Engineer: The target is gamma-tocopherol methyltransferase from Pentapetalae, possibly just one domain of it.

Target sequence: MESGEHMPDKEKFVGELARVAAPGGTIILVTWCHRDLSPSQESLLPEEKELLNKICKAFYLPAWCSTADYVKLLQSNSLQDIKSADWSENVAPFWPAVIISALTWKGCTSVLRSGWKTIKAALAMPLMIEGYKKGLIKFAIITCRKPE

Starting minibinder: QPQVLFFGENGNFYESESGRRLLRLFSRLLDVADDLERRGIKDPRLIAKAGAIVMFLQELAASPEGPSEESIREAERMLEEFIREARRA

Backbone model:
């Protein structure tokens, strides 16, 4: 199981997955993605880009791509039987509990020891909830198979 | 039985005036915290104050009927003072 949101060059990341997989093997990719673009769009809306940028900076992540972008990359690496599932509804209810737990499980001393990382994560969580509810943020599971 | 974290009809708090004001406060404080981190500021008083503001904002966001105008204005005052303090850091 590989997590794509930490890789800044998605083309290189997918190329390496395809290279190291065993022939006939299954690749499972679990990652945050942004929504797919409609056929009339060349890019996300400016406000969507701003929201994603703030979230990525708060979690120290490079820019995300869409699920469709990953599918195209997998296809260009000759991977087969590509299937994707959107698990956003499965994880979105979890975020409110995570925010409450983070504050109740961390004392003042833990916040001070963690520094700005904890503060930024707590501040970004409402933005994550907003992104899920607007349909901007997706939690994707993508499977495919390497040819024999 | 998820806890109510954000107010608004069907959880669409971002469509209300109060919800948009709260999101802006979260976003602005995030920018300030990110700036302080990039500048290498590790003052525990500033970190503790930021944490207190986060907790206050979360209480406002959890209000079933939405936060009062006075409570939003208090959050705005707290953030503006914090921003001034952060600039002097």
């Amino acid at each position: 199981m590989e997590s794509g949101e930490h890789m800044p060059d998605k083309e290189k990341f997918v190329g390496e997955l395809a290279r190291v997989a065993a022939p006939g093997g299954t690749i499972i990719l679990v990652t945050w993605c942004h929504r797919d673009l409609s056929p009339s769009q060349e890019s996300l809306l400016p406000e969507e880009k701003e929201l994603l940028n703030k979230i990525c900076k708060a979690f120290y992540l490079p820019a995300w791509c869409s699920t469709a972008d990953y599918v195209k990359l997998l296809q260009s690496n000759s991977l087969q039987d590509i299937k994707s599932a959107d698990w956003s509804e499965n994880v979105a209810p979890f975020w409110p509990a995570v925010i409450i737990s983070a504050l109740t499980w961390k004392g003042c001393t833990s916040v001070l020891r963690s520094g700005w990382k904890t503060i930024k994560a707590a501040l970004a969580m409402p933005l994550m909830i907003e992104g899920y509810k607007k349909g901007l943020i997706k939690f994707a599971i993508i499977t495919c198979r390497k040819p024999e | 039985q998820p806890q109510v974290l954000f107010f608004g009809e069907n959880g669409n708090f971002y469509e209300s005036e109060s919800g948009r004001r709260l999101l802006r406060l979260f976003s602005r404080l995030l920018d300030v915290a990110d700036d302080l981190e990039r500048r290498g500021i590790k003052d525990p008083r500033l970190i503790a104050k930021a944490g207190a503001i986060v907790m206050f904002l979360q209480e406002l966001a959890a209000s079933p009927e939405g936060p009062s105008e006075e409570s939003i204005r208090e959050a705005e005052r707290m953030l503006e003072e914090f921003i001034r303090e952060a600039r002097r850091a």

Analyst: Every structure and outcome here is a computed prediction, untested by experiment.

Engineer: How would K42E/M55V change the binder's engagement with the target?

Analyst: It is predicted to strengthen engagement, so this becomes the parent, the design that later edits build on. Neither original residue has a steady target contact. E42, in a loop, now brushes target W116, while V55, in helix 2, grazes target C108, T109 and L112. Such faint contacts don't explain the gain, and neither edit can be credited alone.

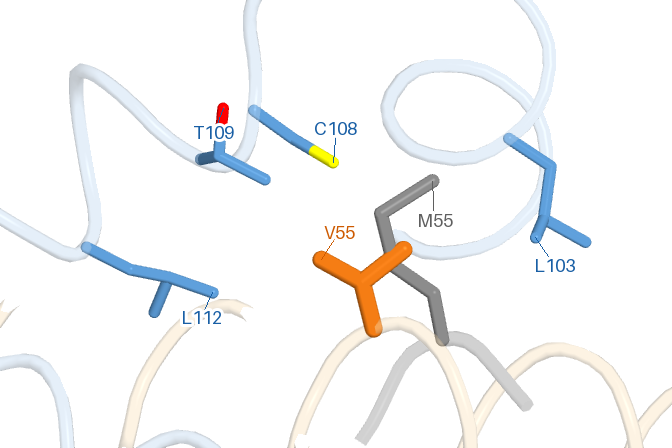
M55V beside target L103, C108, T109 and L112, with the old side chain gray, the new one orange and target residues blue. Dashes in these pictures mark polar contacts in a single prediction; some don't hold up in repeat predictions, and the text doesn't count them.

Engineer: Does L29M damage the interface?

Analyst: No, predicted binding holds, and the parent stays. Leucine and methionine both rest against target L123 from helix 1, so either hydrophobic side chain seems adequate.

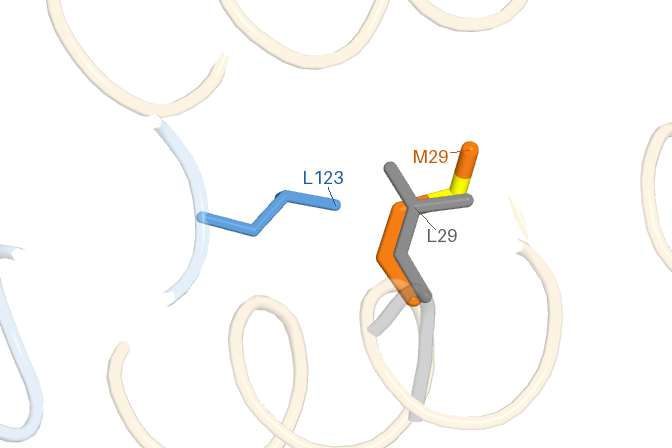
L29M beside target L123.

Engineer: Is the F6P variant a stronger binder than the parent, or a weaker one?

Analyst: Neither; it is modelled as about equivalent and isn't kept. The loop's F6 lies against target I99, P126 and I129, whereas proline only skims P96 and I100. Binder F7 moves onto target P126, which may compensate for the missing ring.

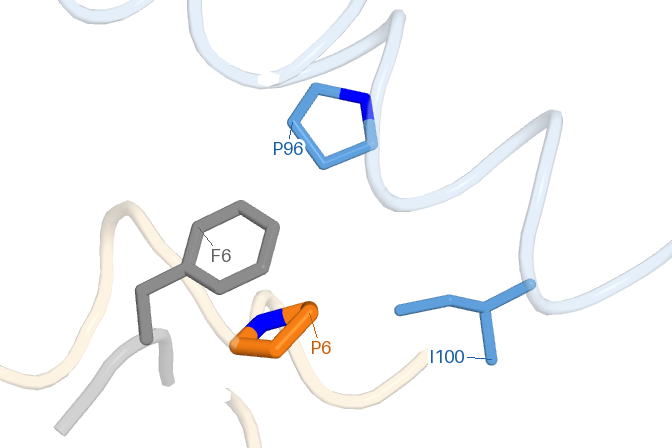
F6P near target P96 and I100, with the old binder laid onto the new pose.

Engineer: What does I47W do to engagement?

Analyst: It leaves predicted engagement about unchanged, so I47 stays. From helix 2, isoleucine meets target R113, G115 and W116. Tryptophan also reaches S114 and I119, but binder A50 loses touch with W116, so the extra bulk may just trade one contact for another.

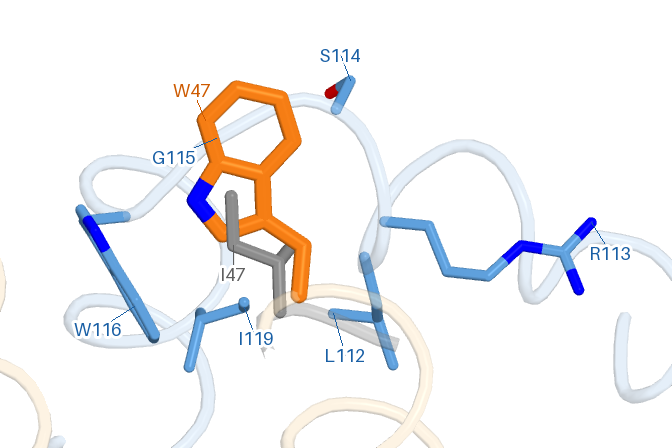
I47W among target R113, S114, G115, W116 and I119.

Engineer: Would I41Y harm the interface?

Analyst: No, binding likely holds, and the parent is retained. This loop residue hydrogen-bonds to target W116 through its backbone in both versions, which probably explains why the side chain matters little.

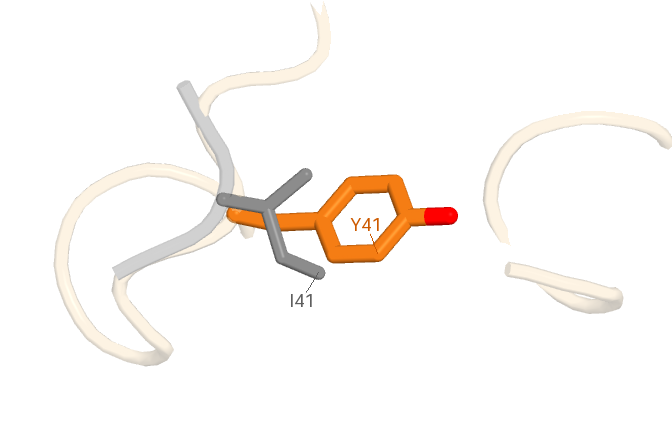
I41Y, with no target residue close enough to draw.

Engineer: Which describes Q58F better, stronger than the parent or weaker?

Analyst: Stronger, by prediction, and it becomes the parent. Glutamine in helix 2 only grazes target A122. Phenylalanine settles against target I99, L103, A122 and P126, a nonpolar patch that plausibly suits an aromatic ring better than a polar amide.

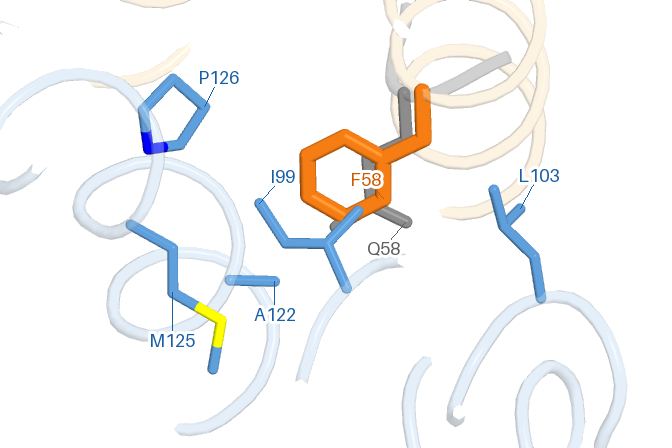
Q58F among target I99, L103, A122, M125 and P126.

Engineer: How would V55M affect engagement?

Analyst: It strengthens predicted engagement, giving a new parent with the original methionine restored. Valine hardly reaches target L103, T109 and L112, while the longer methionine nestles against L103, C108 and L112. Binder E59 also meets target L103, though F58 slips off P126. M55 had no steady contact at the start, so its fit may depend on the edits now around it.

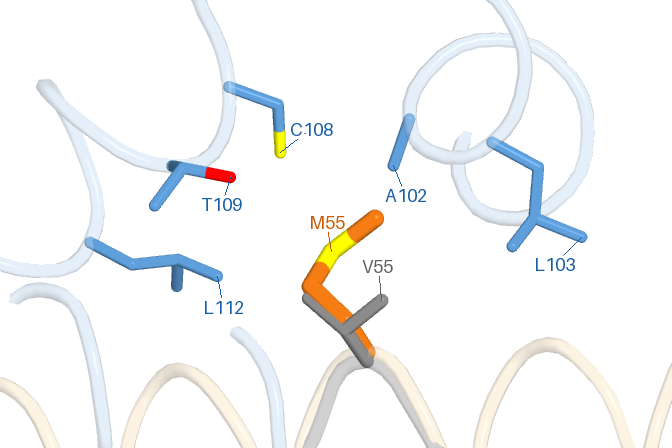
V55M beside target A102, L103, C108, T109 and L112.

Engineer: Can you tell me whether L23H damages the interface?

Analyst: Yes, binding likely suffers, so L23 stays. In helix 1, leucine lies against target P126 and E130. Histidine hydrogen-bonds to E130 and touches L127 but leaves P126. The new polar bond apparently doesn't repay the loss of leucine's fit.

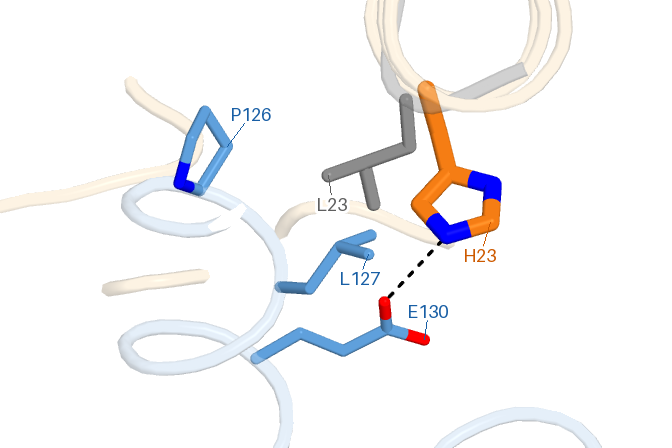
L23H beside target P126, L127 and E130.

Engineer: Is F26L/A62Y stronger or weaker than the parent?

Analyst: Weaker in the prediction, and both edits are dropped. F26 in helix 1 covers target L123 and P126, but leucine keeps only P126. In helix 2, A62 just skims target I100 and L103, whereas tyrosine presses on both and on P96 and I99. Meanwhile binder F58 shifts from target A102 to P126. The smaller residue could leave a gap or the larger could crowd its neighbors; this round can't separate them.

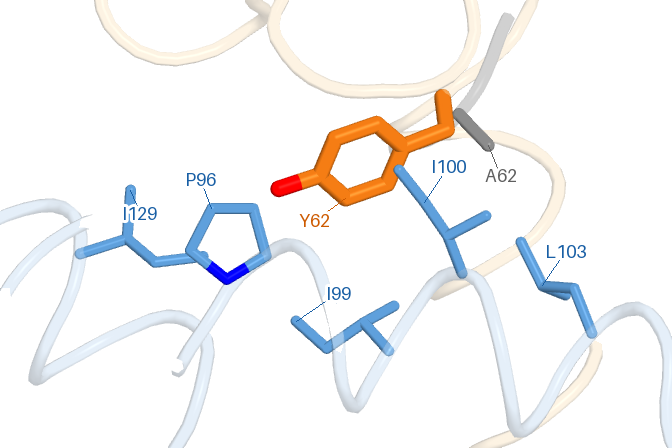
A62Y beside target P96, I99, I100, L103 and I129.

Engineer: How would F26E change engagement?

Analyst: It is expected to weaken it, so the parent stands. Glutamate still reaches target L123 and P126, but puts a charge against nonpolar side chains, probably a poor substitute for the ring. Binder Y14 also loses target K133 and K134.

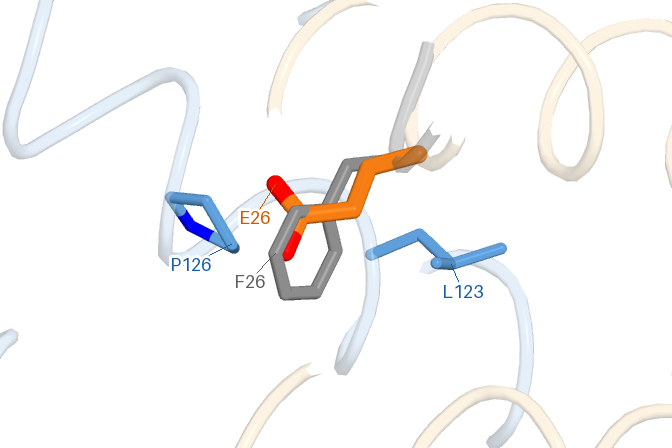
F26E beside target L123 and P126.

Engineer: Does G11S hurt the interface?

Analyst: Yes, predicted binding suffers greatly, and G11 stays. In the parent, this loop glycine makes a backbone hydrogen bond to target K133, which serine only brushes. Glycine may permit a backbone shape that serine disfavors. The bond alone may not explain it, since the first round's variant lost it and still improved.

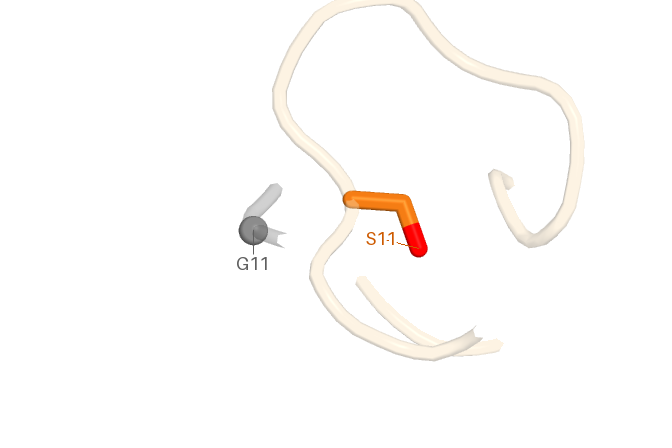
G11S with the old binder laid onto the new pose and no target residue close enough to draw.

Engineer: Would you call E37F/V54L stronger than the parent, or weaker?

Analyst: Much weaker, as modelled, so neither edit carries forward. E37 in helix 1 hydrogen-bonds to target Y60 and forms a salt bridge with K120. Phenylalanine touches both but can make neither bond. In helix 2, V54 fits against target L112, I119 and L123, while leucine keeps L123 and trades the others for A122. Lost polar bonds, disturbed packing or both could be responsible.

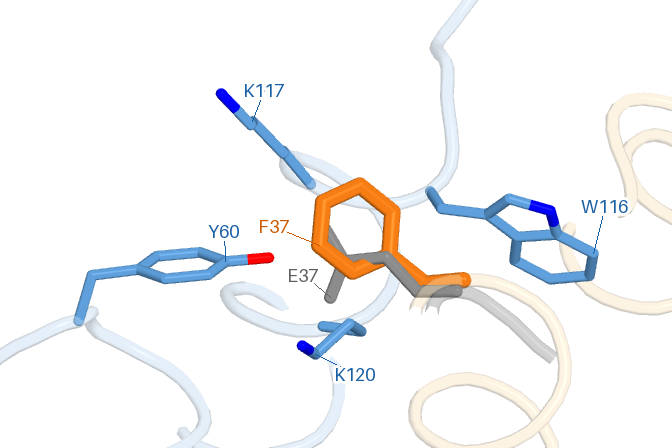
E37F among target Y60, W116, K117 and K120.

Engineer: What happens to engagement with L23I/D34E?

Analyst: It weakens in the prediction, and the parent is unchanged. Isoleucine keeps target P126 but loses E130. At position 34, also in helix 1, glutamate preserves aspartate's salt bridge to target K120 and adds contact with K57. Binder V54 loses target I119. Even these conservative swaps seem to disturb the fit, though I can't say which is to blame.

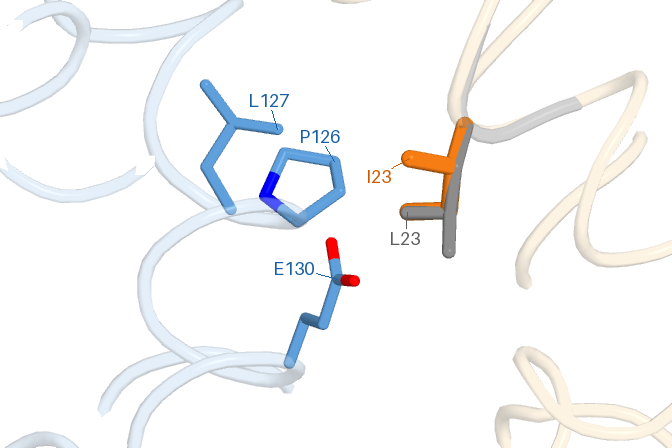
L23I beside target P126, L127 and E130.

Engineer: Would L30F damage the interface?

Analyst: Yes, binding likely suffers badly, so L30 stays. From helix 1, leucine sits among target K54, A58, K120 and L123. Phenylalanine keeps these and adds K57, which also gains a salt bridge with binder D34, but binder E37 no longer rests against target Y60. The ring may be too bulky for this site, despite its added contacts.

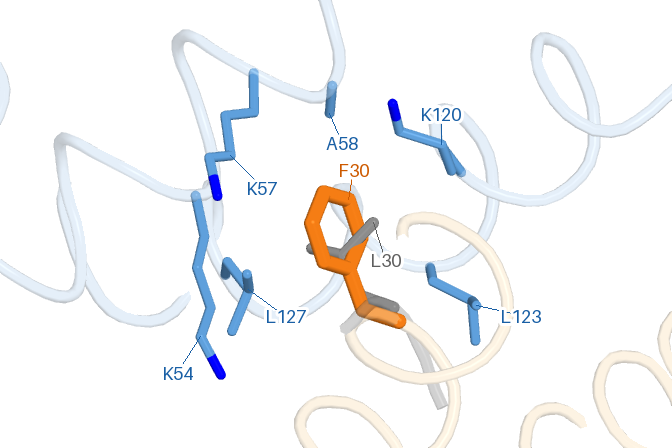
L30F among target K54, K57, A58, K120, L123 and L127.

Engineer: Is E9D a stronger binder than the parent, or a weaker one?

Analyst: Neither; it is computed to bind about equally and isn't adopted. The loop glutamate only grazes target K133, and the shorter aspartate has no lasting contact, so there was probably little to lose.

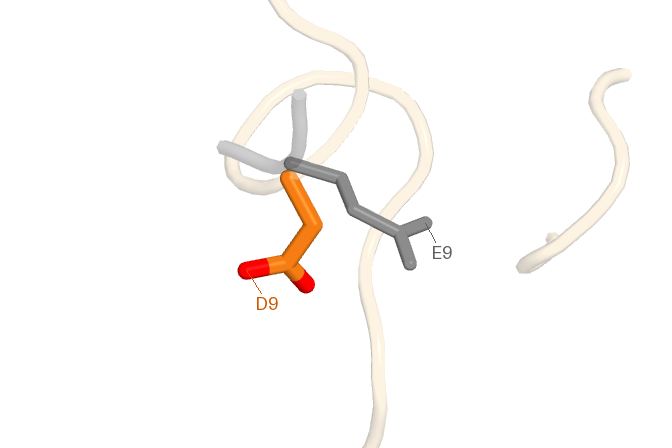
E9D, with no target residue close enough to draw.

Engineer: How would L23K/L30F change engagement?

Analyst: It weakens predicted engagement, so the parent stays. Lysine gives up leucine's packing against target P126 and E130 for a salt bridge with E130, while approaching the like charge of target K134. F30 again adds target K57. The loss is smaller than with L30F alone, so lysine may partly offset the ring's cost, but it is never tried by itself.

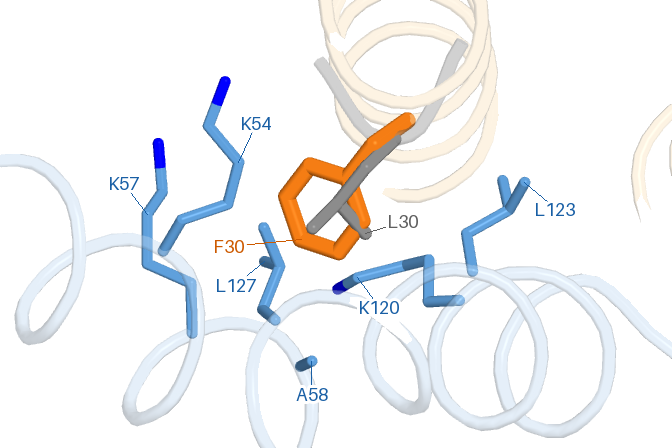
L30F, in the double variant, among target K54, K57, A58, K120, L123 and L127.

Engineer: Which design is best overall?

Analyst: The parent from the V55M round, which differs from the start only by K42E/Q58F. Its modelled interface is confident, and it is predicted to bind far better than the start.

Its sequence: QPQVLFFGENGNFYESESGRRLLRLFSRLLDVADDLERRGIEDPRLIAKAGAIVMFLFELAASPEGPSEESIREAERMLEEFIREARRA

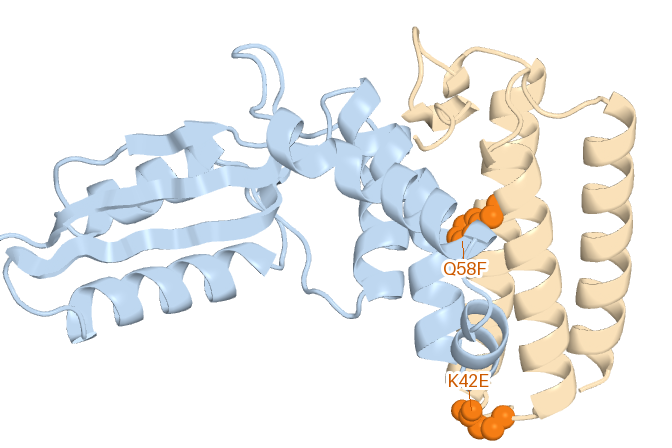
The final complex, with the target pale blue, the binder pale orange and side chains that differ from the start as orange spheres.

Engineer: What does this target want from a binder?

Analyst: The predictions favor hydrophobic side chains sized to their sites. On helix 2, that means an aromatic residue at 58 against target I99, A102, L103 and A122, with methionine at 55 reaching L103, C108 and L112. On helix 1, they favor leucine at 23 and phenylalanine at 26 over target P126, and leucine at 30 beside L123. They also favor glycine at 11, near target K133.

The best model pairs binder D31 with target K54, and binder D34 and E37 with target K120. Binder V54 sits against target L112, I119 and L123, and the binder surrounds target W116. These features look worth keeping, as does E42, though none is tested alone. Binder positions 6, 9, 29, 41 and 47 tolerate the swaps tried.

The predictions argue against histidine at 23, a negative charge at 26, an aromatic ring at 30 and even a small side chain at 11. Added contacts appear to help where they fill an open nonpolar patch without upsetting the fit nearby.